# Substitutions in a minibinder against ATP phosphoribosyltransferase

The target was ATP phosphoribosyltransferase from Sorangium cellulosum, the enzyme that begins histidine biosynthesis. Its binding site comprised a helix, the loop and strand that follow it, and a neighboring loop.

Target sequence: MTKPLTIAVPKGRILKDLIPLVRRAGLDSTPLEENDRRLVRPTADGAFRYVFLKPDDVPTYVEYGAADLGVSGRDTLLERRHDLYTPLDLGIGRCRLVVAGPEDTEVPDLPRVATKYPRIAGDHFASKGVVAEIIPVHGSVELAPLVGLSHLIVDIVETGSTLRENRLEVLETVTEVSTQLIANRASYKLRSDVIRPLVERLRAATAGAGR

Starting sequence of the 87-residue binder: MTLAEELRAEYRALAPLLRKVRRLNRYYAAGGGTSNHPAPVEYVVGGVTRRVEFPGATSSPALRRLFLRNLERYRRRVLRRYRRAAA

In silico complex, binder last:
Amino acid sequence: MTKPLTIAVPKGRILKDLIPLVRRAGLDSTPLEENDRRLVRPTADGAFRYVFLKPDDVPTYVEYGAADLGVSGRDTLLERRHDLYTPLDLGIGRCRLVVAGPEDTEVPDLPRVATKYPRIAGDHFASKGVVAEIIPVHGSVELAPLVGLSHLIVDIVETGSTLRENRLEVLETVTEVSTQLIANRASYKLRSDVIRPLVERLRAATAGAGR
Amino acid sequence: MTLAEELRAEYRALAPLLRKVRRLNRYYAAGGGTSNHPAPVEYVVGGVTRRVEFPGATSSPALRRLFLRNLERYRRRVLRRYRRAAA
């Protein structure tokens, strides 16, 4: 028996949506559901193991082969380049990456933009010929316009309630975000006999849920 | 530091930024570079390094000209604001 297939999964909001998808695919979801402090959790039959990571680390573990597969938001994949395959859009964790700013405020000629996504934001404004200063921040992005750090933000939005509570409005959508299945390039080729059936089970589960 | 002093410093710092951006645009127009990603261009105001993201080498000449027009417009606005604050 070869080594178990290692699947990197992100801690946080995506995990809740992933569990029912994995279950629908006929895969052992129990290690994802357990209130367990272990970071590495094998399936009952030992065919897979789940490794729990911070979302931003998932693509790195997959790229360097510490995981064969992973689950990552499209925002994470766009923000930093990784050498890996994306064989399937899982269609979960849907949200938008948006430009937002204070209500009824004109966008200045050289907007200062605070964001956790400096690469995506820079690309967005440059693609429009807008001269923008991108200010990377790690959290509390909504605070930046309120305290005068920036005129605008680029951030993830699901419902928009946090923006409205801070009197910010969506000015434009930068991109749609969903959750991707990602694969290590070598594993995808060398372990295709295990990976391909898994991908097809997830694909079927995704198609059945989203229709 | 007063608002007028800050605006004056920014107006002065935008001149070398414009020169850098114009040089980079000429380089791209002559076939330089291969990247489709924005190029950061830095400038210093009051000891703080700031940066703007200029369209990549593969961008259209029209897009790069638009960027330059927007940067020039911004600098003119800074000058107008300085004059009001200094009055």
């Amino acid at each position: 028996m070869t080594k178990p297939l290692t699947i990197a999964v992100p801690k946080g909001r995506i995990l809740k949506d992933l569990i029912p998808l994995v279950r629908r695919a006929g895969l052992d979801s129990t290690p994802l559901e357990e209130n367990d402090r272990r970071l590495v959790r094998p399936t009952a039959d030992g065919a897979f193991r789940y490794v729990f990571l911070k979302p931003d680390d998932v693509p790195t573990y997959v790229e360097y082969g510490a995981a064969d597969l992973g689950v990552s938001g499209r925002d994470t994949l766009l923000e930093r380049r990784h050498d890996l395959y994306t064989p399937l859009d899982l269609g979960i964790g849907r949200c938008r990456l948006v430009v937002a700013g204070p209500e009824d405020t004109e966008v200045p000629d050289l907007p200062r933009v605070a964001t956790k996504y400096p690469r995506i934001a820079g690309d967005h404004f440059a693609s429009k010929g807008v001269v923008a200063e991108i200010i990377p921040v790690h959290g509390s992005v909504e605070l930046a316009p309120l305290v005068g750090l920036s005129h605008l933000i680029v951030d993830i939005v699901e419902t928009g309630s946090t923006l409205r509570e801070n009197r910010l409005e969506v000015l434009e959508t930068v991109t749609e975000v969903s959750t991707q299945l990602i694969a290590n390039r070598a594993s995808y080729k060398l372990r295709s006999d295990v990976i391909r059936p898994l991908v097809e089970r997830l694909r079927a589960a995704t198609a059945g849920a989203g229709r | 530091m007063t608002l007028a002093e800050e605006l004056r410093a920014e107006y002065r710092a935008l001149a070398p930024l414009l020169r850098k951006v114009r040089r980079l645009n000429r380089y791209y127009a002559a076939g330089g570079g291969t990247s489709n990603h924005p190029a950061p261009v830095e400038y210093v105001v009051g000891g703080v390094t700031r940066r703007v993201e200029f369209p990549g080498a593969t961008s259209s000449p029209a897009l790069r000209r638009l960027f330059l027009r927007n940067l020039e417009r911004y600098r003119r606005r800074v000058l107008r604001r300085y004059r009001r604050a200094a009055a």

All structures and effects on binding were calculated, and confirming them would take experiments. Each round altered the current lead, the best design up to that point. Residues belong to the binder unless labeled as the target's.

## Round 1: L66W

L66W, in the second helix, was predicted to be very harmful. Leucine had rested against target G129, whereas the tryptophan variant could not be placed reliably on the target. The large indole may not have fitted beside this loop.

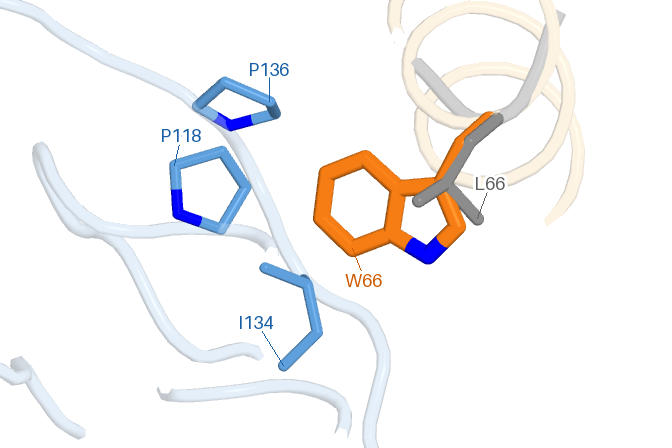
L66W near target P118, I134 and P136, with the earlier binder overlaid on the new pose (old side chain gray, new orange, target residues blue). In every panel, a dashed line is a polar contact in that particular model; the description keeps to bonds found in a majority of the models.

## Round 2: R51V

Predicted binding was weaker with R51V, in the second strand. Both side chains only grazed target A132, E133 and I134, so the cost may have been indirect. H37 shifted its packing from target R119 to target R81, and R50 lost its salt bridge to target E133.

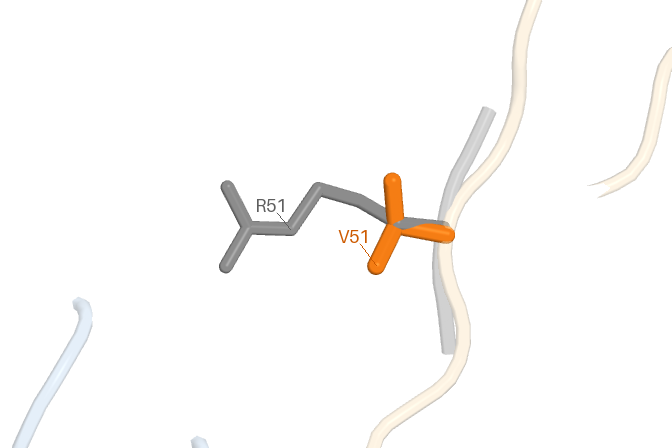
R51V, with no target residue near enough to draw.

## Round 3: E53Y

E53Y, on the same strand, was predicted to be helpful and gave a new lead. Tyrosine kept glutamate's contact with target G122 and also reached target I134. R51 gained a backbone-to-backbone hydrogen bond with that isoleucine, and V52 met target A132. The ring plausibly covered nonpolar surface between the target's helix and strand, helping the two proteins' strands pair.

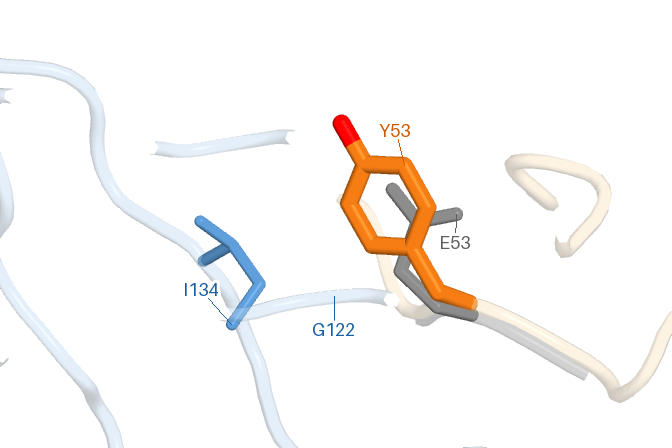
E53Y with target G122 and I134.

## Round 4: N36Y

The loop substitution N36Y was predicted to be harmless but brought no gain, so the current lead stayed. Asparagine had no stable partner, while tyrosine hydrogen-bonded to target R81. Lost packing of V52 against target A132 and R77 against target D109 may have offset this.

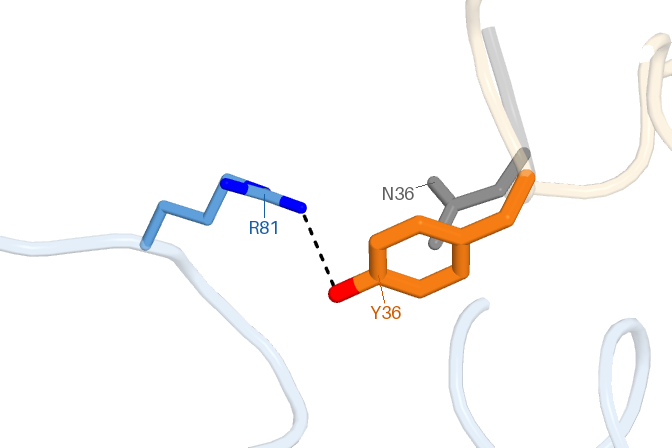
N36Y with target R81.

## Round 5: R77H

R77H, in the second helix, left predicted binding about the same. Arginine had packed against target D109 and formed a salt bridge with it, while histidine hardly reached it. That charge pair apparently contributed little.

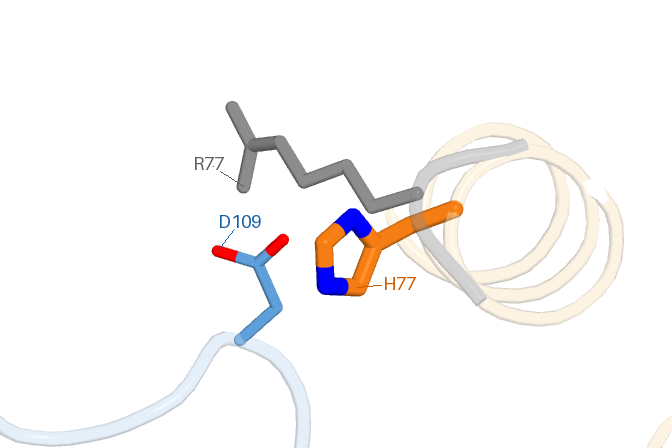
R77H with target D109.

## Round 6: R50H

In the second strand, R50H was predicted to be harmless. Arginine in the current lead only lay against target E133. Histidine kept that contact and added a hydrogen bond, which was not enough to displace the lead.

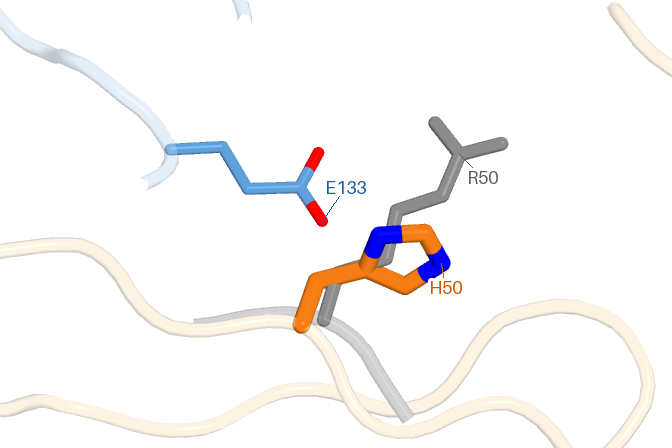
R50H with target E133.

## Round 7: H37W+R77F

H37W+R77F made little difference to predicted binding. In the loop, H37 had hydrogen-bonded to target R81 and R119, whereas tryptophan leaned against both and against target R80. F77 gave up the salt bridge to target D109. Gains and losses may have canceled, or each may have been small.

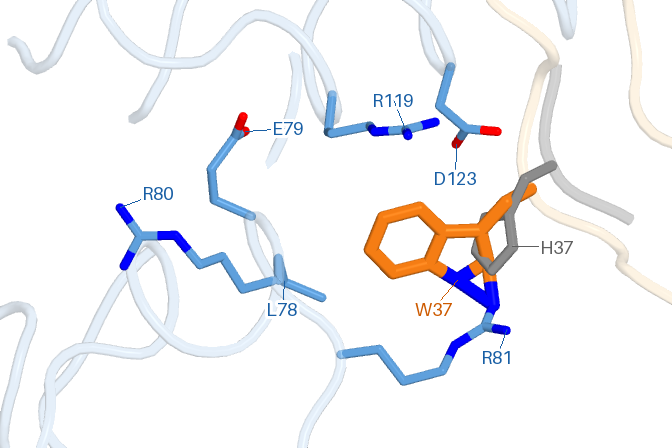
H37W among target residues including R80, R81, R119 and D123.

## Round 8: L66K

L66K was predicted to be harmless. Leucine's packing against target G129 gave way to a hydrogen bond from lysine to the backbone of target K128, and Y74 lost contact with target D109. Position 66 therefore seemed not to require a hydrophobic side chain.

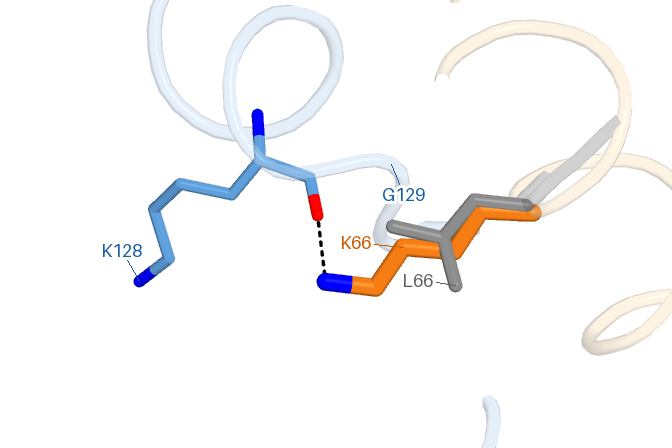
L66K with target K128 and G129.

## Round 9: N36D+L66H

With N36D+L66H, predicted binding held steady. Aspartate, like asparagine, found no lasting partner, and histidine took over leucine's contact with target G129. Tolerance of this smaller ring suggested that tryptophan's difficulty had been its size.

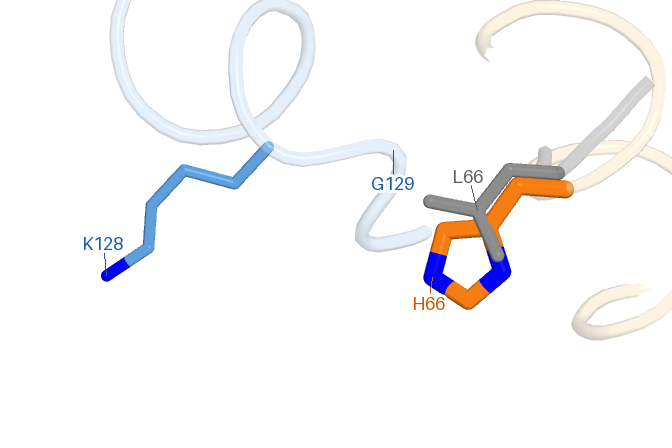
L66H with target K128 and G129.

## Round 10: R50K

Predicted binding was stronger with R50K, which joined E53Y in the current lead. Lysine retained arginine's packing against target E133 and added a salt bridge. Both side chains are positive, so the benefit probably came from geometry, with the shorter lysine placing its charge better beside the carboxylate.

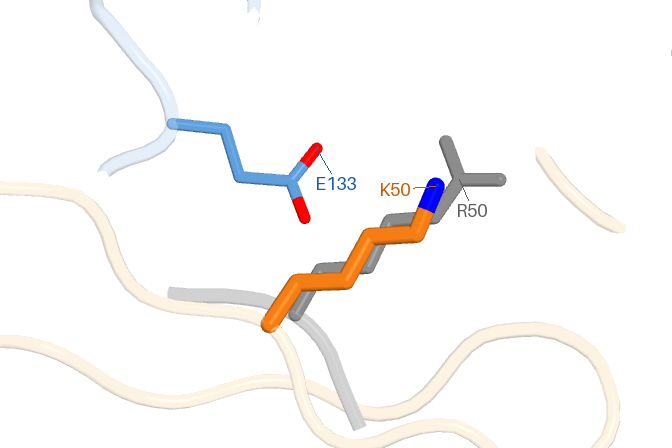
R50K with target E133.

## Round 11: P38S+Y74M

P38S+Y74M was predicted to be harmless and was not kept. In the loop, serine lost proline's contact with target A126 but formed hydrogen bonds with target D123, which H37 also engaged. In the second helix, methionine covered target D109 and L110 as tyrosine had. The new hydrogen bonds may only have repaid the cost of taking polar groups out of water.

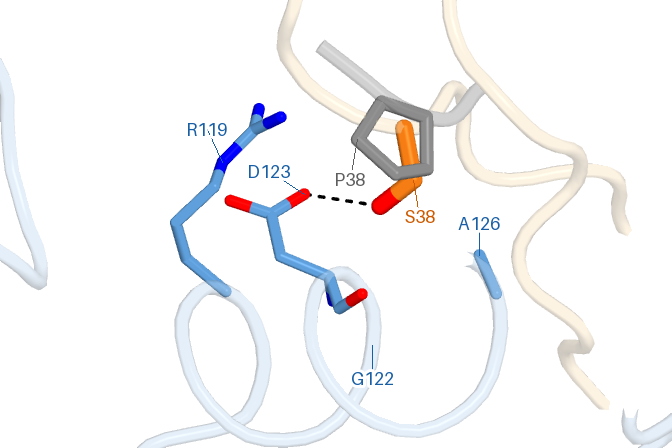
P38S with target R119, G122, D123 and A126.

## Round 12: N70L

N70L, in the second helix, made predicted binding much weaker. Asparagine had hydrogen-bonded to the backbone of target G129, and with leucine no dependable arrangement of the complex emerged. Leucine is similar in size but its side chain cannot form that bond, which pointed to the amide as an anchor.

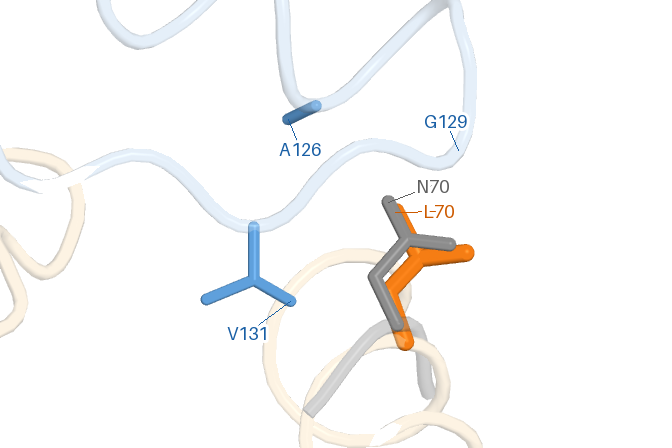
N70L near target A126, G129 and V131, with the earlier binder overlaid on the new pose.

## Round 13: G56A

G56A, in a loop, was predicted to be harmless. Neither residue touched the target consistently. Neighboring P55 lost its contact with target A126 at no apparent cost, and the current lead remained.

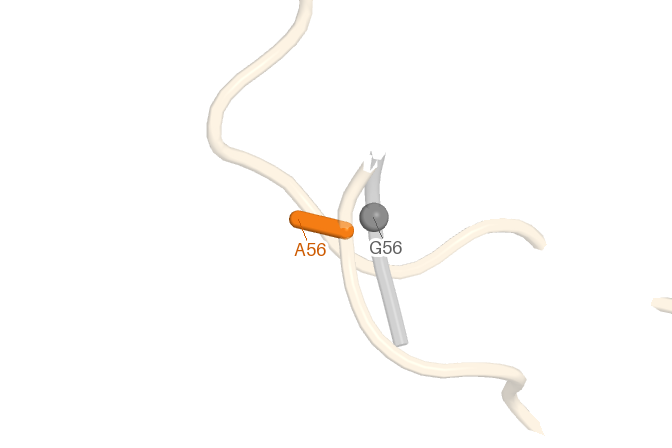
G56A, with no target residue near enough to draw.

## Round 14: V52I+L66T

Predicted binding was essentially unchanged by V52I+L66T. On the second strand, isoleucine met target V131 and A132 just as valine had, while threonine only brushed target G129. Close packing at position 66 appeared dispensable, as did the backbone hydrogen bond from P38 to target R119, which also disappeared.

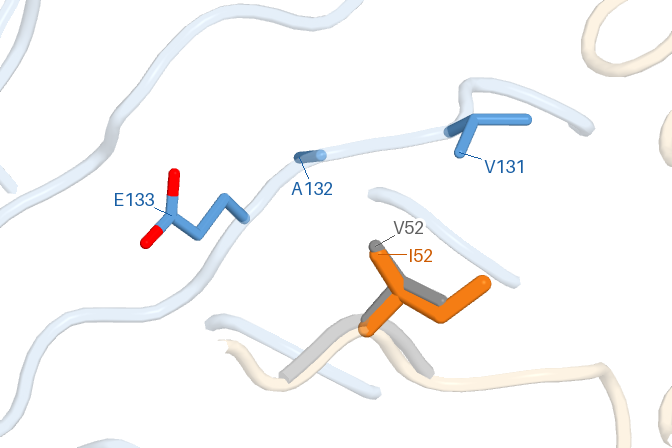
V52I with target V131, A132 and E133.

## Round 15: K50N+N70H

K50N+N70H was predicted to be very harmful. The pair removed the charge that engaged target E133 and the amide that held the backbone of target G129, leaving the binder's placement uncertain. Earlier rounds made either loss a plausible cause, but their shares could not be separated.

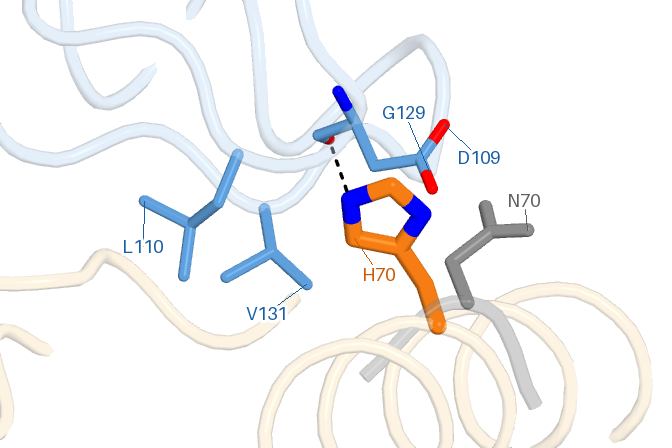
N70H with target D109, L110, G129 and V131.

## Round 16: P38A+F67W

P38A+F67W was predicted to be helpful, and both substitutions entered the current lead. Alanine gave up proline's contacts with target R119 and A126, while its backbone and H37 each gained a hydrogen bond to target D123.

In the second helix, tryptophan preserved phenylalanine's packing against target G129 and V131, and replaced packing against target V130 with a hydrogen bond to its backbone. Indole offers both a broad face and an NH donor, which may suit this loop. Neither substitution was tried alone, so the credit belonged to the pair.

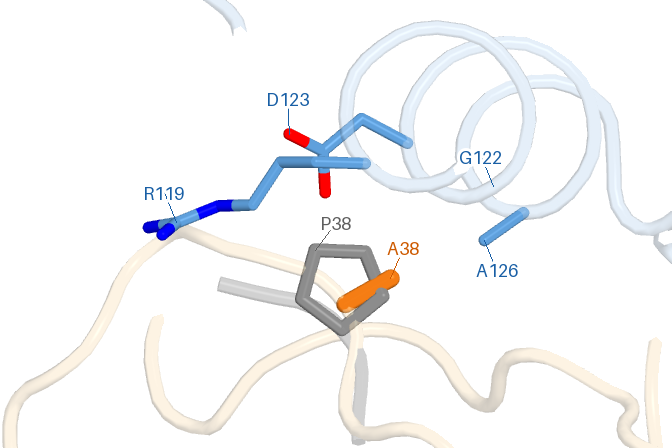
P38A with target R119, G122, D123 and A126.

## Round 17: L63H+N70F

Predicted binding was weaker with L63H+N70F, both in the second helix. Histidine hydrogen-bonded to the backbone of target S127, where leucine had packed. Phenylalanine lay against target V130 and V131, but asparagine's bond to target G129 was gone, as was the bond from W67 to target V130. Extra packing seemingly could not replace those bonds, although L63H may have shared the cost.

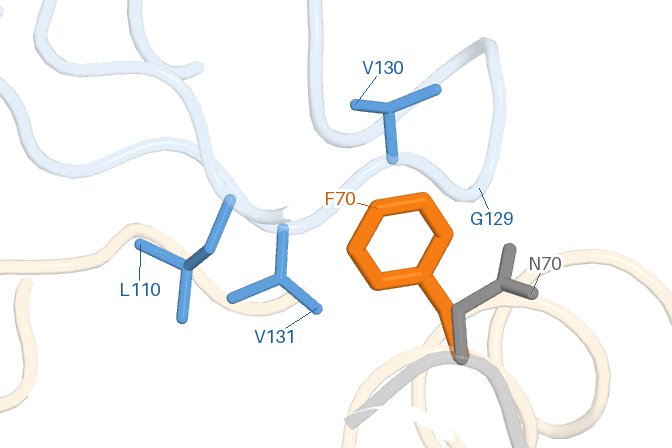
N70F with target L110, G129, V130 and V131.

## The final design

The best design came from round 16 and carried P38A+R50K+E53Y+F67W. Its predicted binding was much stronger than that of the starting design, and its interface was modeled with confidence.

Final sequence: MTLAEELRAEYRALAPLLRKVRRLNRYYAAGGGTSNHAAPVEYVVGGVTKRVYFPGATSSPALRRLWLRNLERYRRRVLRRYRRAAA

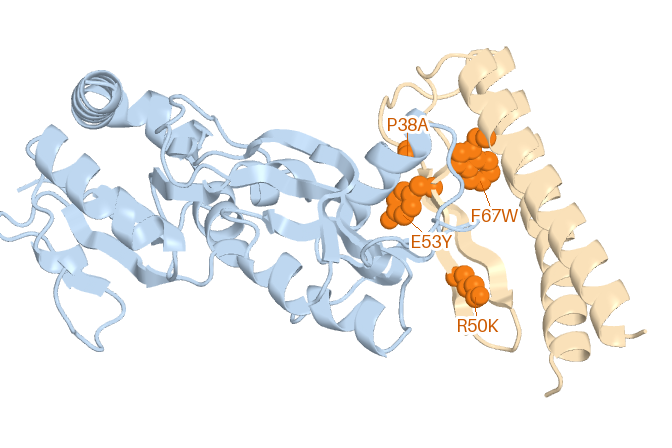
The final complex, with the target pale blue, the binder pale orange and side chains that differ from the start as orange spheres.

## What this target wants from a binder

Along the target's strand, the predictions favored lysine at position 50 to pair with target E133, a backbone hydrogen bond from R51 to target I134, and a branched hydrophobic residue at 52 against target V131. They preferred tyrosine over glutamate at 53, spanning target G122 and I134.

At the target's loop, they favored hydrogen bonds to the backbone surrounded by packing: asparagine at 70 for target G129 and tryptophan at 67 for target V130, with L71 against target V131. The tryptophan was favored together with alanine at 38, which joined H37 in holding target D123.

The predictions argued against tryptophan at 66, valine at 51 and replacing N70, since every variant lacking that asparagine fared worse. Positions 36, 56 and 77 tolerated the substitutions tried, as did position 66 with side chains smaller than tryptophan, but those changes brought no predicted gain.